The target is a DUF1934 domain-containing protein from Fusibacter.

Target sequence: MNEILIKVSSKITNGLGETEEMTLYANAQAQIKEGSQYLIYEESEITGMEGTKTMLKYDGIHLSIKRFGNVSSNLRISLNETHENHYRTPYGVFTMITKGNLIRWQEVPLEIDIDYDLDILGNNDKTHISIEIRENQ

Starting binder sequence: MSEKDKKILEYLENVVNNIVREMEAKGQEEEAEKVKEEAKKAKTLLELAKVALDYLEKAKDYFPDKRFYVILLLNLRTEIKKLEEEEAAQ

All structures and binding outcomes here are predictions drawn from modeled interfaces, not measurements.

What happens with arginine in place of the binder's Leu74 and tryptophan in place of Lys81?

Result: Computed binding goes down sharply. Both positions lie on the binder's fourth helix. Arg74 forms salt bridges with the target's Glu18 and Glu20 but gives up leucine's packing against Ile12, while Trp81 rests on target Leu16 as lysine did. The new charge pairs may be poor compensation for a hydrophobic contact.

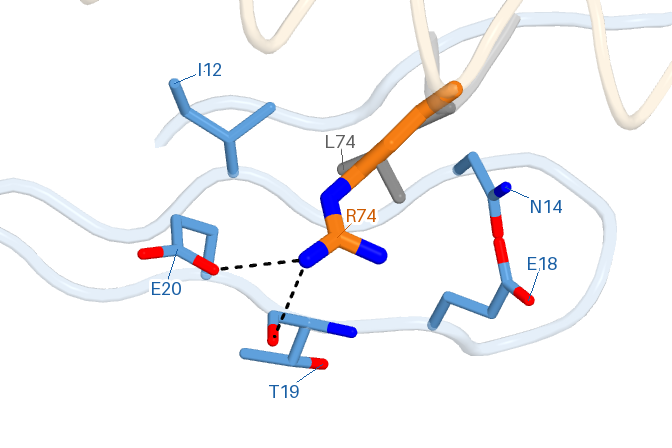
Arginine in place of Leu74 near Ile12, Asn14, Glu18 and Glu20, with the old side chain gray, the new one orange and target residues blue. The close-ups each come from a single predicted structure, whose polar contacts are dashed; the description keeps to bonds found in a majority of the models.

How about glutamine in place of the binder's Arg67 and leucine in place of Phe68?

Result: Computed binding holds about level. Glutamine replaces a like-charge encounter with the target's own Arg67 with a hydrogen bond, but loses a salt bridge to target Glu43. Leu68 keeps the target's Tyr87 and Phe94 and no longer reaches Met96. Gains and losses may cancel.

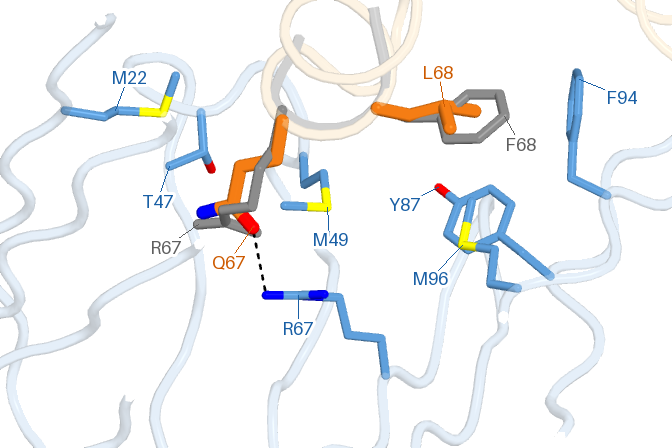
Glutamine at 67 and leucine at 68, with target Met22, Arg67, Tyr87, Phe94 and Met96.

What does histidine in place of Asn17 do, together with asparagine in place of Lys81?

Result: Computed binding hardly moves. His17, on the first helix, preserves a hydrogen bond to the backbone of target Tyr91 and adds packing there. Asn81 still touches target Leu16, so both old roles are covered.

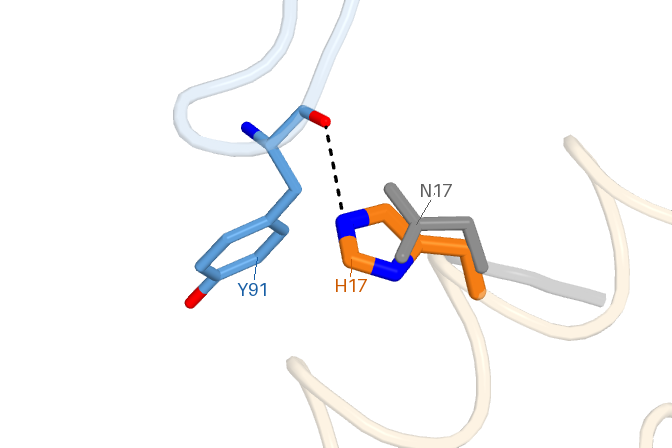
Histidine in place of Asn17, beside target Tyr91.

What follows from proline in place of Val15 and aspartate in place of the binder's Arg67?

Result: There is a steep drop in computed binding, and no reliable bound structure to inspect. Val15 normally packs against target Phe94 from the first helix, which proline could disrupt. Aspartate might be repelled by target Glu43, arginine's former partner.

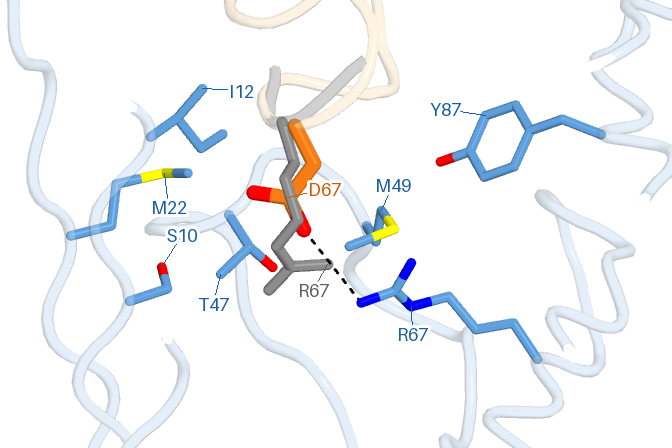
Aspartate at binder position 67, with target Met22, Thr47, Met49 and Arg67.

How does the binder fare with lysine in place of Leu74 and tyrosine in place of Asn75?

Result: Computed binding goes far down. The placement of the binder is too uncertain to read contacts from. Lysine puts a charge where leucine met target Ile12, and tyrosine adds bulk where asparagine met target Ile120; either could be responsible.

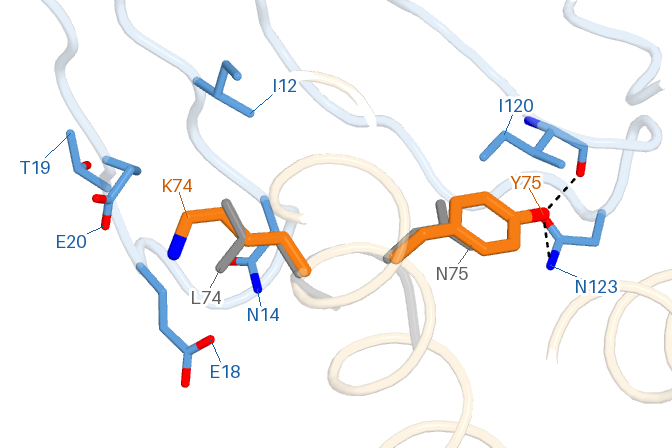
Lysine at 74 and tyrosine at 75, with target Ile12, Asn14, Glu20 and Ile120.

What about threonine in place of Pro64, with arginine in place of Leu74?

Result: Down goes computed binding, by a wide margin. Loop position 64 only grazes the target with either residue. Arg74 still touches target Asn14 but loses Ile12 and Glu20, which makes it the likelier cause.

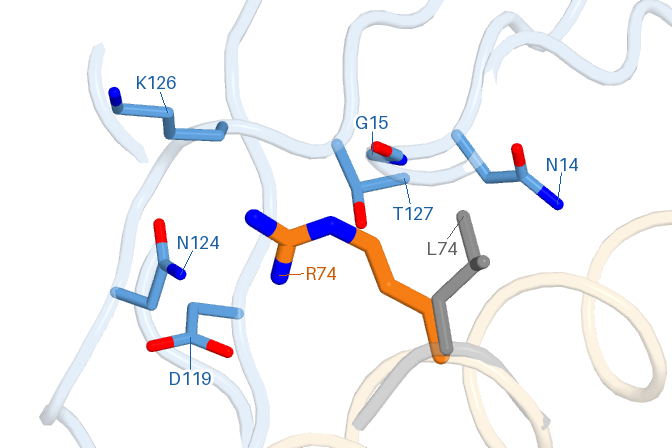
Arginine in place of Leu74, with the old binder laid onto the new pose and target Asn14, Gly15 and Asp119 drawn.

What comes of phenylalanine in place of Leu72 and lysine in place of Leu74?

Result: Computed binding goes down heavily, with no trustworthy arrangement of the complex. A larger residue at 72 might crowd target Phe94, where leucine packed. Still, the recurring losses with a long, positive side chain at 74 point to that position, although it has not been changed alone.

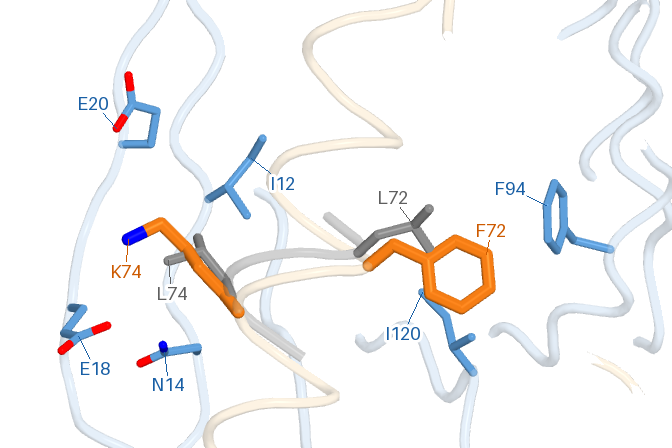
Phenylalanine at 72 and lysine at 74, with target Ile12, Asn14 and Phe94.

What is the effect of phenylalanine in place of Lys82?

Result: Computed binding stays much the same. Lysine, late in the fourth helix, hydrogen-bonded to the backbone of target Asn124, whereas phenylalanine finds no lasting partner. That bond appears dispensable.

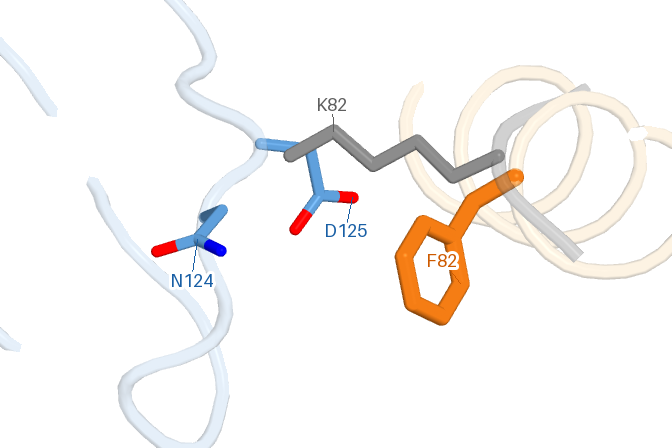
Phenylalanine in place of Lys82, near target Asn124 and Asp125.

What happens with tyrosine in place of the binder's Arg67?

Result: Computed binding goes up, and this design becomes the parent sequence. Tyrosine keeps arginine's packing on the target's Met22 and Thr47 and adds Met49 and Arg67. The salt bridge to Glu43 is gone, but so is the repulsion between arginines. A neutral ring seems to suit this methionine-lined patch.

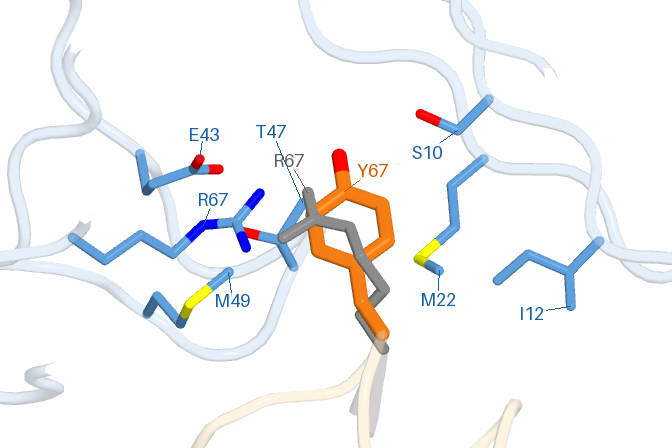
Tyrosine at binder position 67, among target Met22, Glu43, Thr47, Met49 and Arg67.

How about leucine in place of both Lys66 and Tyr67?

Result: The pair sends computed binding well down. Position 66 loses its backbone hydrogen bond to target Thr47. Both leucines touch target Met22, but Leu67 turns to Ile12 and leaves Thr47, Met49 and Arg67. Hydrophobicity alone is apparently not enough here.

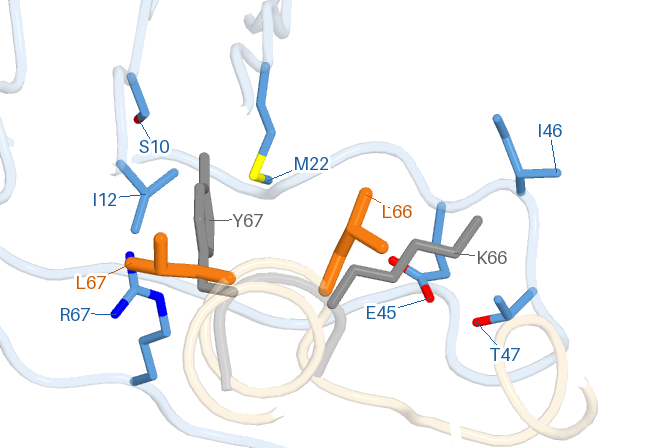
Leucines at 66 and 67, with target Ile12, Met22, Thr47 and Arg67.

What do aspartate in place of Val15 and arginine in place of Glu79 bring?

Result: A large fall in computed binding. Arg79 turns a like-charge contact with target Asp125 into a salt bridge. However, Asp15 loses valine's hold on target Phe94, and the binder's Tyr11 and Asn14 let go of that ring too. A charge beside this hydrophobic surface probably outweighs the new pairing.

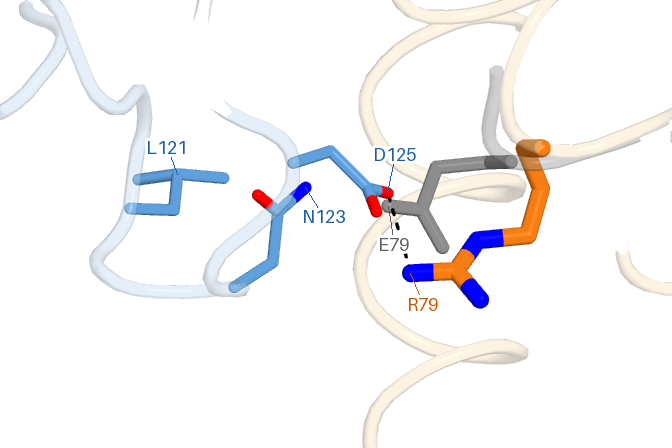
Arginine in place of Glu79, with target Leu121, Asn123 and Asp125.

What about isoleucine in place of Val70 and lysine in place of Leu73?

Result: Computed binding goes up, so both mutations join the parent sequence. Ile70 packs on the target's Ile12 and Glu20, as valine did. Leu73 had no stable contact, but lysine forms a salt bridge with Glu20, and the binder's Arg77 pairs with Glu18. Positive charge plausibly works here because it reaches the acidic strand while Leu74 stays in place, though Ile70 may contribute.

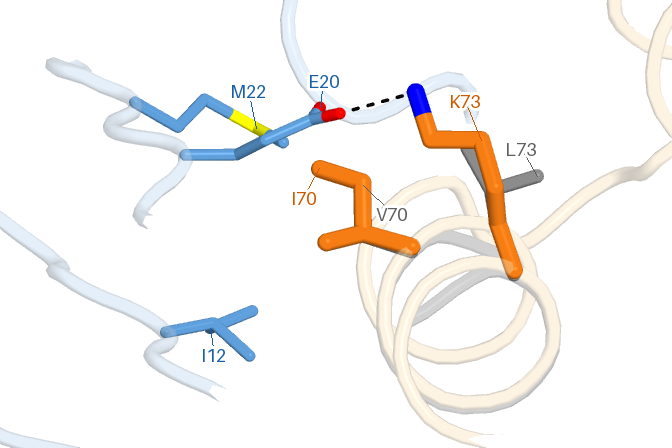
Isoleucine at 70 and lysine at 73, with target Ile12, Glu20 and Met22.

Does glutamine in place of Lys4 make a difference?

Result: Computed binding is essentially unchanged. Neither side chain, near the start of the first helix, engages the target consistently.

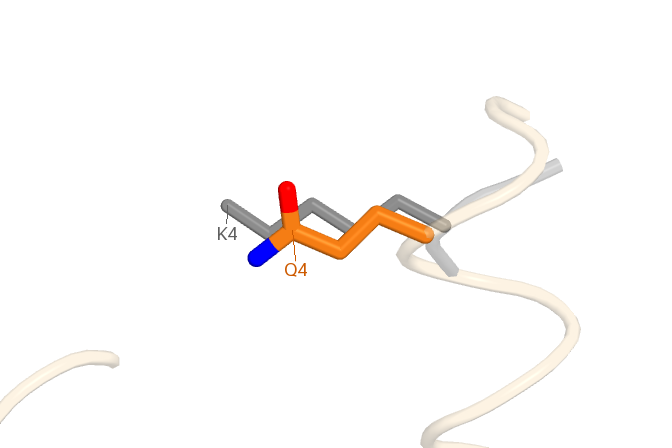
Glutamine in place of Lys4, with no target residue close enough to draw.

What follows from glutamate in place of Tyr11 and glutamine in place of Lys66?

Result: This design takes computed binding down. Tyrosine covered the target's Phe94, Ile120 and Leu121, while glutamate touches only Leu121. Gln66 retains the backbone bond to target Thr47, so the lost hydrophobic cover at 11 is the more likely explanation.

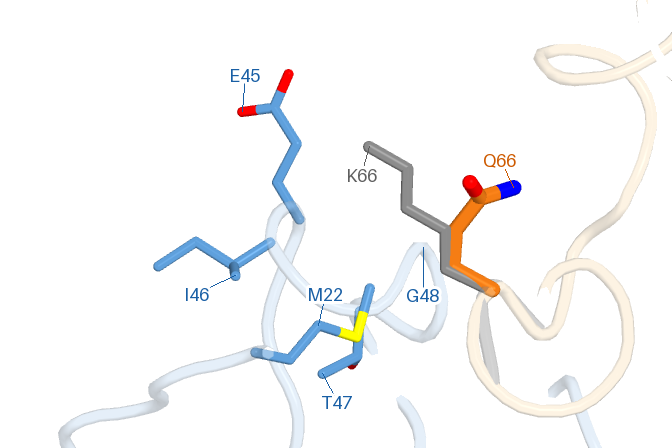
Glutamine in place of Lys66, with target Met22, Thr47 and Gly48.

How does the binder fare with glycine in place of Arg21 and glutamine in place of Glu79?

Result: Computed binding goes up, and the parent sequence takes on both mutations. Arg21 packed against target Tyr91; glycine hydrogen-bonds to it through the backbone, while Asn17 loses its own bond there. Gln79 keeps the contacts with target Leu121 and Asn123, and hydrogen-bonds to Asp125 instead of facing it with a like charge. That relief may help, but the credit cannot be divided.

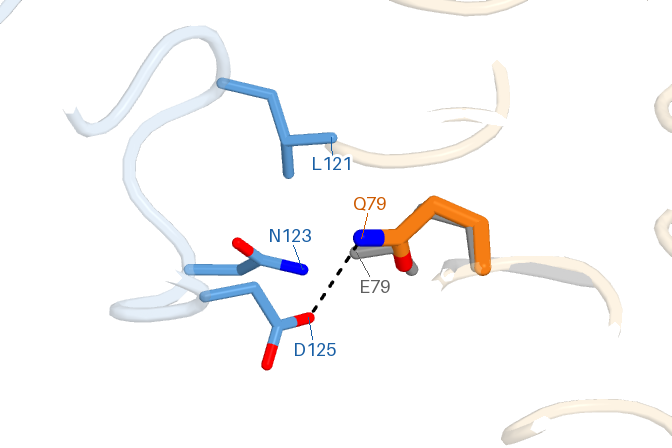
Glutamine in place of Glu79, with target Leu121, Asn123 and Asp125.

What comes of phenylalanine in place of Tyr11 and lysine in place of Glu22?

Result: Little changes in computed binding. Phe11 covers the target's Phe94, Ile120 and Leu121 just as tyrosine did, suggesting that the ring matters more than the hydroxyl. Position 22 leans on target Tyr91 with either charge.

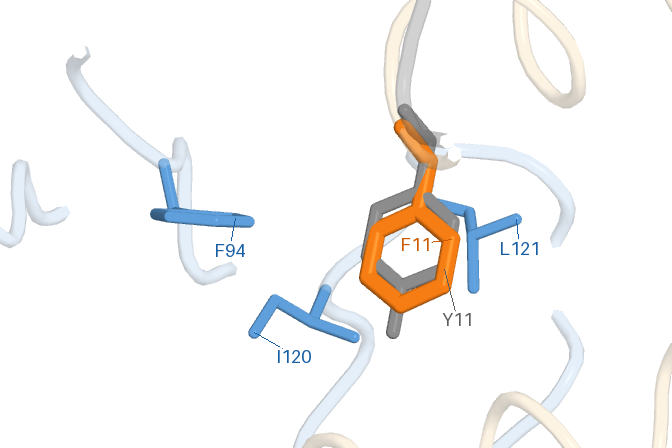
Phenylalanine in place of Tyr11, with target Phe94, Ile120 and Leu121.

What happens with valine in place of Tyr11 and tryptophan in place of Tyr67?

Result: Computed binding goes down. The shorter Val11 misses target Ile120. Trp67 shifts toward the target's Lys11 and Ile12, abandoning Thr47, Met49 and Arg67. One side chain may be too small and the other too large.

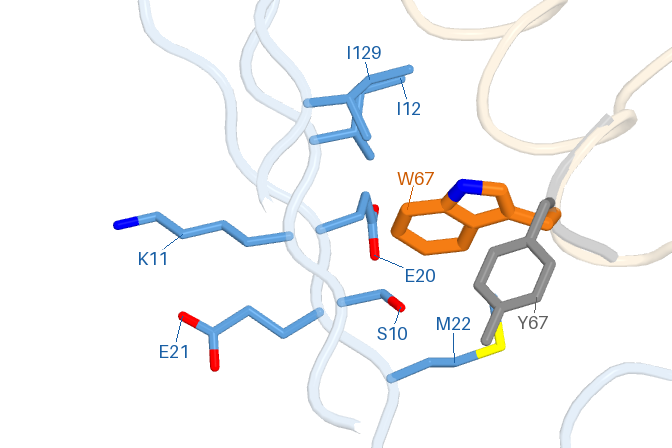
Tryptophan in place of Tyr67, with target Ser10, Lys11, Ile12 and Met22.

What about leucine in place of Pro64 and glutamine in place of Lys66?

Result: Computed binding stays about where it was, and the parent sequence is kept. Leu64, like proline, only brushes the target. Gln66 again preserves the backbone bond to target Thr47, which supports blaming the earlier loss on Glu11.

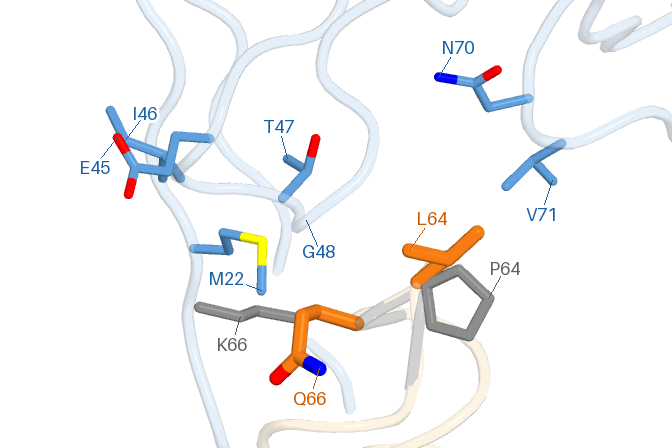
Leucine at 64 and glutamine at 66, with target Met22, Thr47, Gly48 and Val71.

The best design carries Gly21, Tyr67, Ile70, Lys73 and Gln79. Its computed binding is far above that of the starting binder, and its interface is predicted with confidence.

Final binder sequence: MSEKDKKILEYLENVVNNIVGEMEAKGQEEEAEKVKEEAKKAKTLLELAKVALDYLEKAKDYFPDKYFYIILKLNLRTQIKKLEEEEAAQ

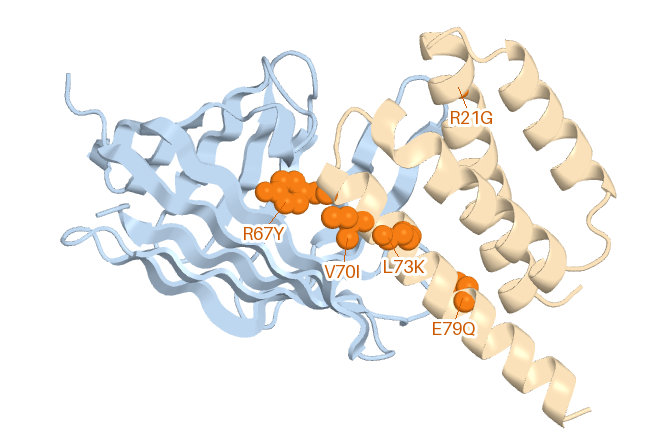
The whole final complex, with the target pale blue, the binder pale orange and side chains that differ from the start as orange spheres.

For this target, the predictions favor a hydrophobic center spread over the binder's first and fourth helices. An aromatic ring at 11, together with Val15, Phe68 and Leu72, gathers around the target's Phe94, while Ile70, Ile71 and Leu74 cover its Ile12. Tyrosine is the preferred residue at 67, against the target's Met22, Met49 and Arg67. Next to it, lysine or glutamine at 66 maintains the backbone bond to target Thr47.

Around that center, the predictions favor positive side chains at 73 and 77 facing the target's Glu20 and Glu18, and glutamine at 79 beside its Asp125, in combination with glycine at 21 against its Tyr91. Binder positions 4, 17, 22 and 82 look tolerant. The changes to avoid, all inferred from paired mutations, are a positive charge at 74, an acid or a small residue at 11, proline or aspartate at 15, and aspartate, leucine or tryptophan at 67.